Q: How does a binder grip a site where a few hydrophobic side chains lie among amides, charged groups and exposed backbone? It has to cover the nonpolar spots while giving the polar groups partners to replace the water they lose. The target here is a STAS/SEC14 domain-containing protein from unclassified candidate division Zixibacteria.

Target sequence: MSFSMNFTIDADQERRVIFSKIYGIWKEETAHEYHDEFMKVVQPLLTEKWVKLINLLNWKTSYPEMVAVIGEHINWCHTHNAVYSIYVVDNPITRNQLKRMIAHSDYPEECKIFASVSEADRFLKEKGF

Starting minibinder, 93 residues: NSYSFYLASGLTPEELNSRLGGAVVRLIYRLYQENPDDPKIKAFFALYDEEDMENFLKYKAKYENENFEKLFSQEEIEAEAEQYLDFAYLESQ

Computed backbone of the complex, before any changes:
Amino acid sequence: MSFSMNFTIDADQERRVIFSKIYGIWKEETAHEYHDEFMKVVQPLLTEKWVKLINLLNWKTSYPEMVAVIGEHINWCHTHNAVYSIYVVDNPITRNQLKRMIAHSDYPEECKIFASVSEADRFLKEKGF
Amino acid sequence: NSYSFYLASGLTPEELNSRLGGAVVRLIYRLYQENPDDPKIKAFFALYDEEDMENFLKYKAKYENENFEKLFSQEEIEAEAEQYLDFAYLESQ
Repeated sequence: MSFSMNFTIDADQERRVIFSKIYGIWKEETAHEYHDEFMKVVQPLLTEKWVKLINLLNWKTSYPEMVAVIGEHINWCHTHNAVYSIYVVDNPITRNQLKRMIAHSDYPEECKIFASVSEADRFLKEKGF
Repeated sequence: NSYSFYLASGLTPEELNSRLGGAVVRLIYRLYQENPDDPKIKAFFALYDEEDMENFLKYKAKYENENFEKLFSQEEIEAEAEQYLDFAYLESQ
């Protein structure tokens, strides 16, 4: 595993959930790379409702220039049939940075923040995912 | 590899990162107490509304009595804190 590896993206086709884990420090180019790979992985799900569960427990920090890029990524998801963007973060500093990114999007009400993966996954299951 | 390191510590990567966050939160709060007029400290807490501050203090309290010496060097904790303070300072410009 290289030090520059900053994410994983996996689809559960049956549940229609994209699971993603985020690592390390992100720059603007990292966010663009993530979006490009995300679009490739999500392609089979785009015709019907889907959701994402993003694990930020290993995310360290980002640069302010990335805020707009992630906000536009959120917009892309929710204009392409995403119903929920679910985030898992417990560190209050990175949680605050995430809140900035969500606020930059047009879909803040669709974004939910949980302190644990189990709580986040339970929410999705209760919603039928 | 980083996974093997985490297994040797007895913690998952997520658990280790959460503890680093705790160490950083304690350091930032101590820096605030020592020099609340520092421009980076002021910029940092200016981003925190009442709810954000409550969460920050809860997280600090969660790790109040933890000993991080076996997990992280002081340099690692300081470097992580500097990244967060730099984020806030750059955003305030």

A: We can compare each variant with the parent sequence, meaning the best design so far. All structures and outcomes here are computed predictions, not measurements, and real binding may differ.

Q: In binder helix 2, N17 hydrogen-bonds to the backbone of target L57 and rests against N58. In helix 5, binder Q83 touches target T61. Which direction does binding move with N17Y and Q83A?

A: Sharply downward, in the prediction. No reliable bound arrangement emerges, so the new contacts are unknown. A bulky ring may not fit where a small amide meets the backbone, but Q83A could share the blame.

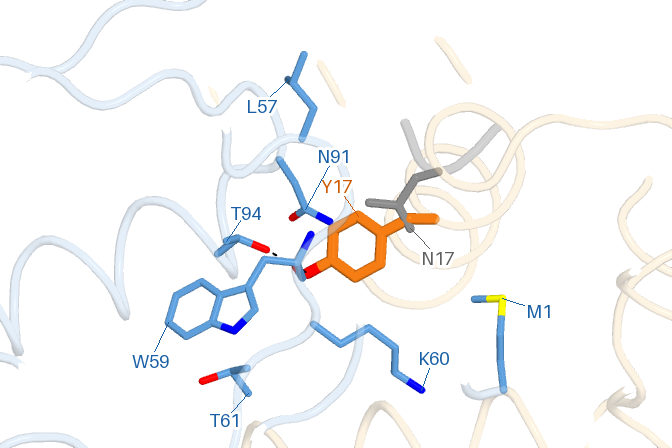
N17Y is shown near target L57, W59 and K60, with the old side chain gray, the new one orange and target residues blue. These views use one predicted model apiece and draw its polar contacts as dashes; the text counts only contacts that most of the models share.

Q: In binder helix 5, F87 lies against target S62, Y63, P64 and Q97, and binder E91 forms a salt bridge with target R100. With F87N and E91K, is binding tightened or loosened?

A: Seemingly neither, as modelled. N87 hydrogen-bonds to the target's S62 backbone, and both new residues touch P64. That bond may offset the lost salt bridge and reduced packing.

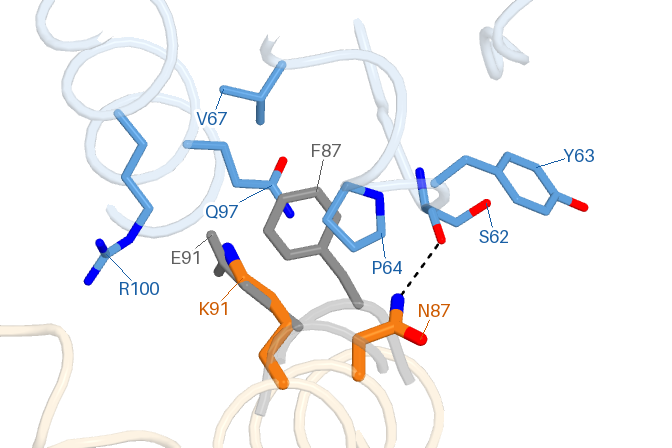
F87N and E91K are shown with target S62, Y63, P64, Q97 and R100.

Q: In the binder's loops, Y48 leans on target N96, while N65 has no lasting target contact. Is the Y48F, N65D variant a better binder than the parent sequence?

A: No, they are predicted to be on par. F48 still meets target N96, suggesting that the hydroxyl is dispensable.

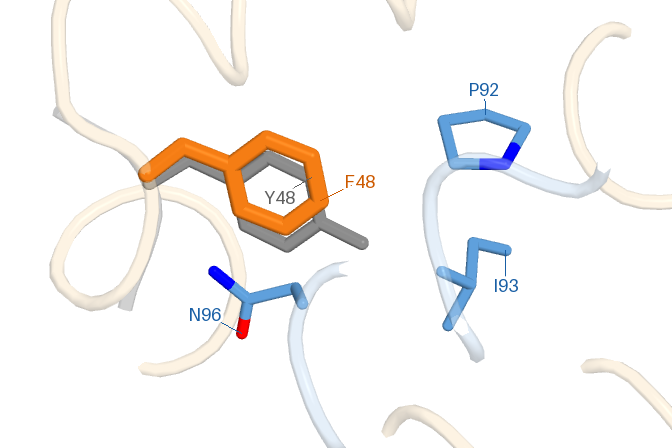
Y48F is shown beside target P92, I93 and N96.

Q: L47, in binder helix 3, touches target R100 and hydrogen-bonds through its backbone to N96. Binder E91 pairs with that same arginine. Which way does binding move with L47D and E91D?

A: Nowhere; the prediction stays flat. Both aspartates form salt bridges with target R100, but binder D52 loses its hydrogen bond to target N96. The gains and losses may cancel.

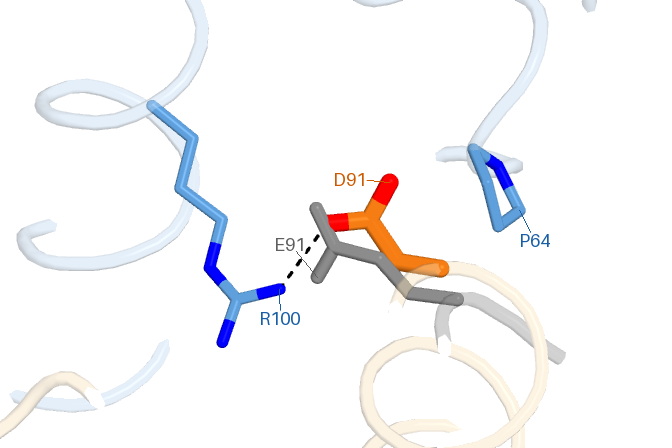
E91D is shown with target P64 and R100.

Q: In binder helix 2, E14 touches target L57 and hydrogen-bonds to N58. In helix 4, binder Y59 covers target D90, N91 and P92. Do E14L and Y59I tighten or loosen binding?

A: They loosen it greatly, by the look of the prediction, which cannot place the binder with confidence. Leucine cannot make the side-chain hydrogen bond and isoleucine lacks a flat ring, so either could be responsible.

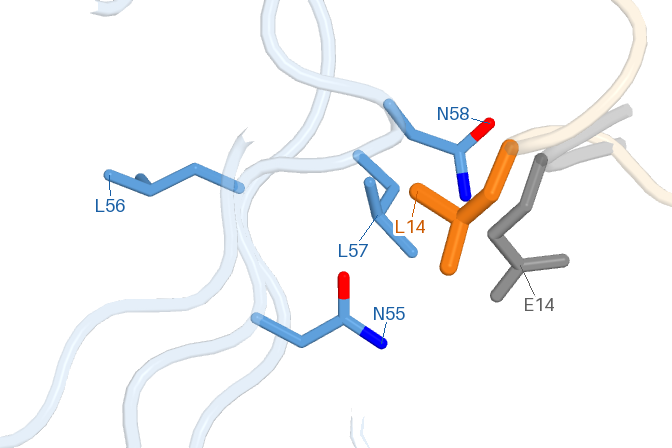
E14L is overlaid on the earlier design's pose near target N55, L57 and N58.

Q: Back to binder N17, at the target's L57 backbone, and binder Y48, against target N96. Do N17Q and Y48Q make a better binder?

A: No, a far poorer one is predicted, with no trustworthy complex to inspect. The extra methylene may misplace the amide at 17, or position 48 may need its ring.

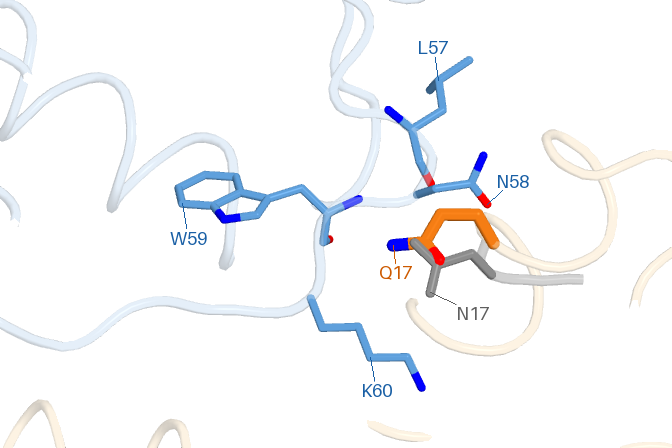
N17Q is overlaid on the earlier design's pose beside target L57, N58, W59 and K60.

Q: P13, in binder helix 2, only grazes target N58, while binder F87 spans target S62, Y63, P64 and Q97. Where does binding go with P13E and F87Y?

A: Upward, as computed, and both substitutions enter the parent sequence. E13 takes over the packing against target N58 from binder E14, and Y87 keeps the old ring's contacts. Replacing proline may help the helix meet the target, and a hydroxyl may suit the ring's polar surroundings, but their contributions cannot be separated.

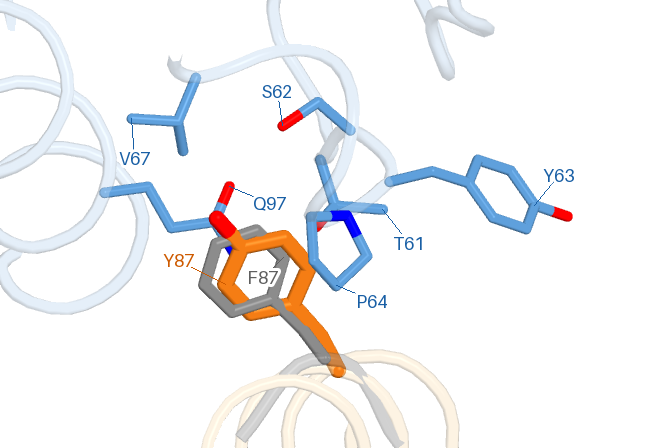
F87Y is shown among target S62, Y63, P64 and Q97.

Q: F44, in binder helix 3, sits against target I93, and binder Y87 now covers target S62 through P64 and Q97. With F44Y and Y87L, is binding tightened or loosened?

A: Loosened, going by the model. Y44 shifts to target N96, touching it and making a backbone hydrogen bond, while L87 reaches only P64. New contacts elsewhere, including a salt bridge from binder E51 to target R95, apparently fail to repay the lost packing.

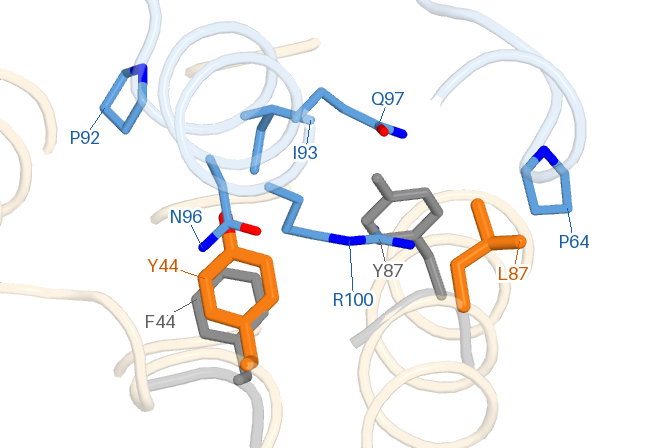
Y87L and F44Y are shown near target P64, I93, N96 and Q97, with the old binder laid onto the new pose.

Q: Binder Y48 rests on target N96, and L90, in binder helix 5, just brushes target P64. Is the Y48S, L90Y variant a better binder?

A: No, it is expected to be much poorer, and its placement is uncertain. As with Y48Q, losing the ring is a plausible cause, though tyrosine at 90 might also crowd the interface.

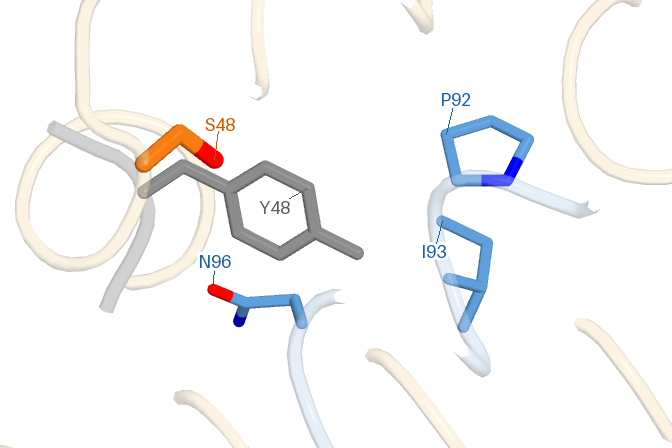
Y48S is shown with target P92, I93 and N96.

Q: The binder's N55, in helix 4, scarcely reaches target P92 and R95, and its Q83 now only skims target I25 and T61. Which direction does binding move with N55D and Q83L?

A: Upward, the model predicts, so both are carried forward. D55 forms a salt bridge with target R95, and L83 settles against target I25. Either could help, since each gives a marginal contact matching chemistry: acid against base, and hydrocarbon against hydrocarbon.

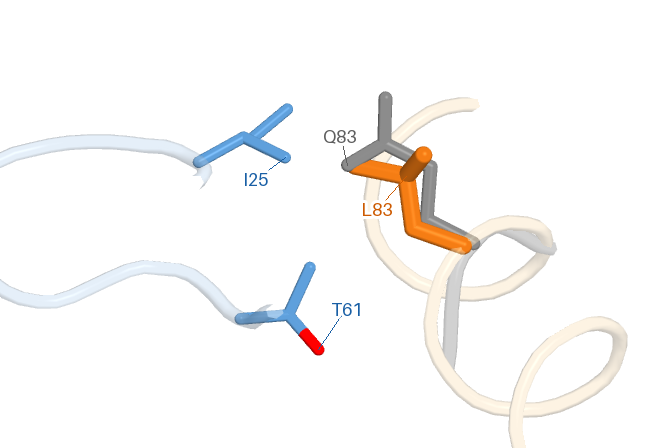
Q83L is shown beside target I25 and T61.

Q: Binder E14 now hydrogen-bonds to target N55 and touches L57. In helix 4, binder D52 hydrogen-bonds to target N96 and pairs with K99. Do E14M and D52Q tighten or loosen binding?

A: They loosen it severely, as modelled. M14 keeps the L57 contact and Q52 the N96 bond, but the bond to target N55 and the K99 salt bridge disappear. One or both carboxylates probably matter.

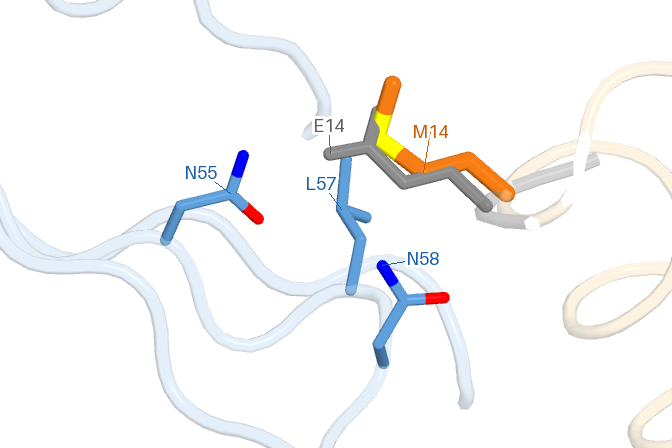
E14M is shown with target N55, L57 and N58.

Q: In binder helix 5, E80 forms a salt bridge with target K60, while E91 forms one with target R100 and touches P64. Do E80Q and E91A give a better binder?

A: Yes, it is predicted to be better, and both join the parent sequence. Q80 hydrogen-bonds to the target's K60 backbone, and A91 still touches P64. Binder Y84 and Y87 gain hydrogen bonds to target N91 and R100, respectively. These may outweigh the salt bridges, which often contribute little when exposed to water.

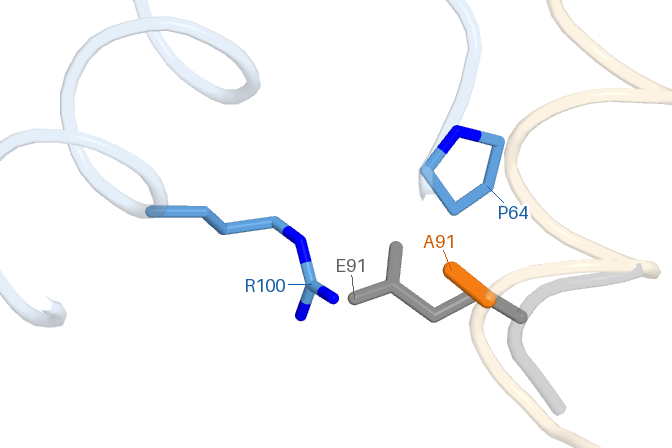
E91A is shown near target P64 and R100.

Q: Binder Y59 covers target D90, N91 and P92, and binder Q80 holds the target's K60 backbone. Which way does binding move with Y59H and Q80W?

A: Steeply downward, in a prediction that finds no dependable docking. Histidine may be too small and polar for that patch, or tryptophan too bulky to replace the amide.

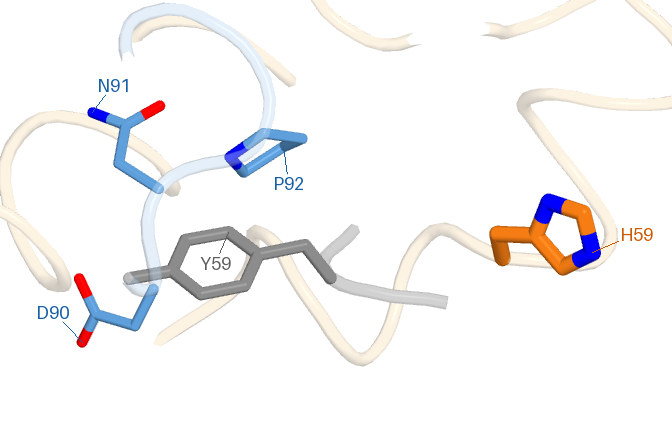
Y59H is overlaid on the earlier design's pose by target D90, N91 and P92.

Q: Binder Y48 meets target N96, and binder Y59 meets target D90 through P92. With Y48F and Y59F, is binding tightened or loosened?

A: Seemingly neither, as computed. Both rings keep their contacts, and F48 also reaches target I93, which binder F56 releases. The rings appear to matter more than their hydroxyls.

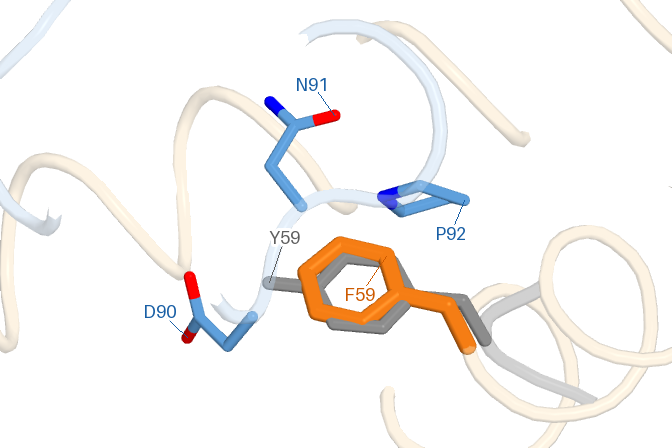
Y59F is shown against target D90, N91 and P92.

Q: Binder L47 bonds through its backbone to target N96, which binder Y48 also touches. Is the L47A, Y48F variant a better binder?

A: No, the model puts it level with the parent sequence. Both N96 contacts survive amid some reshuffling elsewhere. Alanine offers the same backbone as leucine, which probably explains the tolerance.

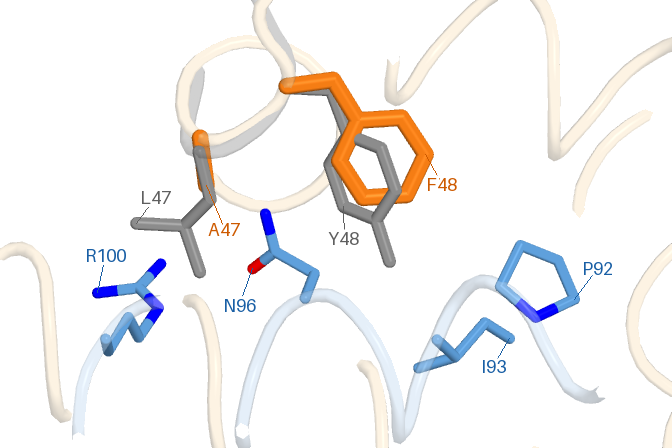
L47A and Y48F are shown with target P92, I93, N96 and R100.

Q: Y32, in binder helix 2, has no consistent target contact, whereas binder Y59 lies on target D90 through P92. Where does binding go with Y32Q and Y59F?

A: Nowhere; predicted binding stays flat. F59 preserves the packing, again suggesting that the ring suffices. Binder K62 gains a salt bridge to target D90, while binder L47 loses its bond to target N96.

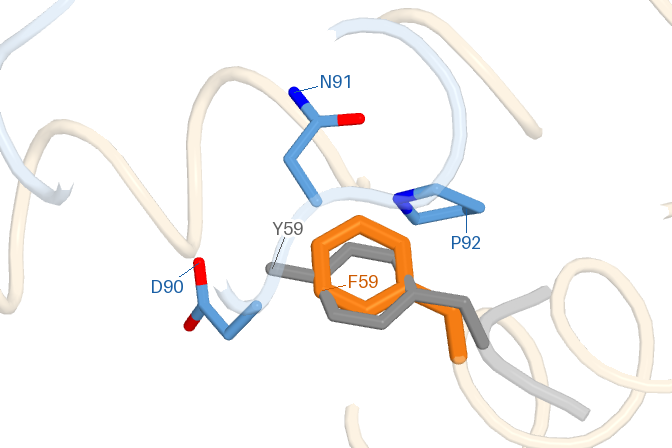
Y59F is shown alongside target D90, N91 and P92.

Q: Binder L90 now rests on target P64, with binder Y48 still on target N96. Do Y48F and L90E tighten or loosen binding?

A: Apparently neither, in the prediction. Both contacts persist. E90 sits near the like charge of target E65, but a new salt bridge from binder D49 to target K99 may offset any repulsion.

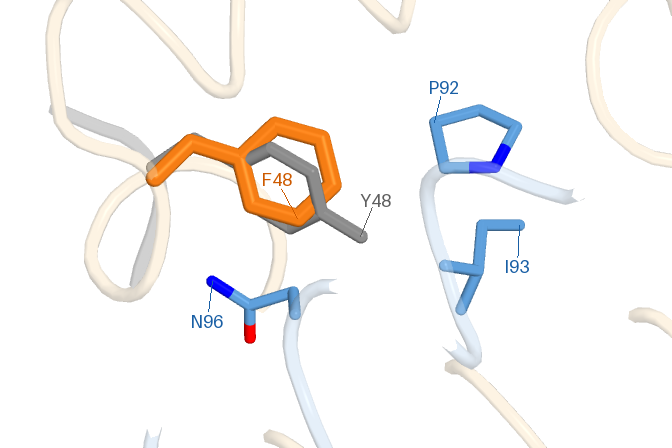
Y48F is shown near target P92, I93 and N96.

Q: Binder N17 touches target N58 and hydrogen-bonds to K60 and the L57 backbone. Binder D52 engages target N96 and K99. Do N17E and D52W make a better binder?

A: No, a far poorer one, as modelled. E17 forms a salt bridge with target K60 but loses the backbone bond. W52 touches target P92, I93 and N96 and bonds to the P92 backbone, yet gives up K99, while binder V25 and F56 lose contact with target I93. The large indole may displace useful packing, though N17E could also be costly.

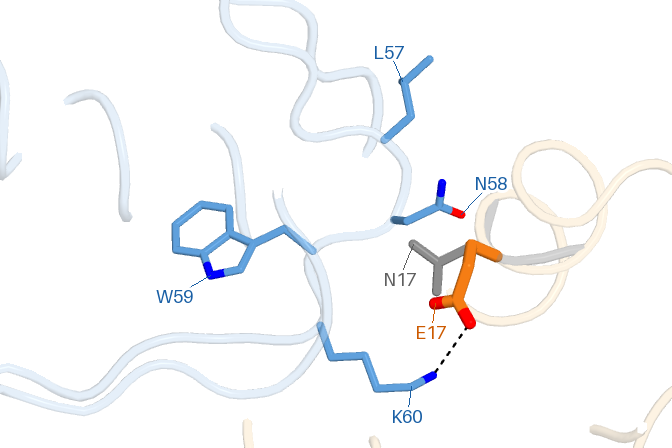
N17E is shown with target L57, N58, W59 and K60.

Q: Which design comes out best overall?

A: The one carrying P13E, N55D, E80Q, Q83L, F87Y and E91A. It is predicted to bind far better than the start, and its interface is modelled with confidence.

Final sequence: NSYSFYLASGLTEEELNSRLGGAVVRLIYRLYQENPDDPKIKAFFALYDEEDMEDFLKYKAKYENENFEKLFSQEEIEAQAELYLDYAYLASQ

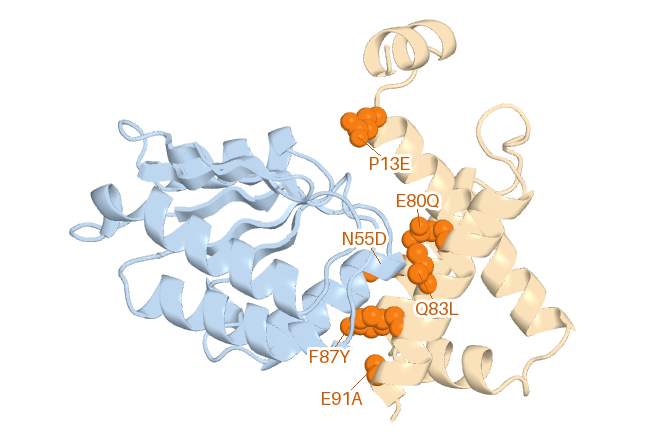
The final complex is shown with the target pale blue, the binder pale orange and the side chains that differ from the start as orange spheres.

Q: What does this target want from a binder?

A: The substitutions come in pairs, so lessons about single positions are inferences. The predictions favor aromatic rings spread across the site: tyrosine or phenylalanine at binder 48 and 59, against target N96 and D90 through P92, and tyrosine at binder 87, over target S62 through P64, although asparagine there is tolerated in one pairing. Binder V25, F44, F56 and Y84 gather around target I93.

They also favor keeping binder E14 for target N55, binder N17 for the target's L57 backbone, and binder D52 for target N96 and K99. The improved variants add glutamate at binder 13, aspartate at 55 facing target R95, leucine at 83, glutamine at 80 and alanine at 91. Binder positions 47, 90 and 91 accept some variety.

The predictions argue against replacing binder E14, N17 or D52, removing the six-membered ring at 48 or 59, and combining F44Y with Y87L. Large aromatics at 80 and 90 are also suspect. An added salt bridge does not guarantee a predicted gain, so favor one only where the surrounding packing and hydrogen bonds survive.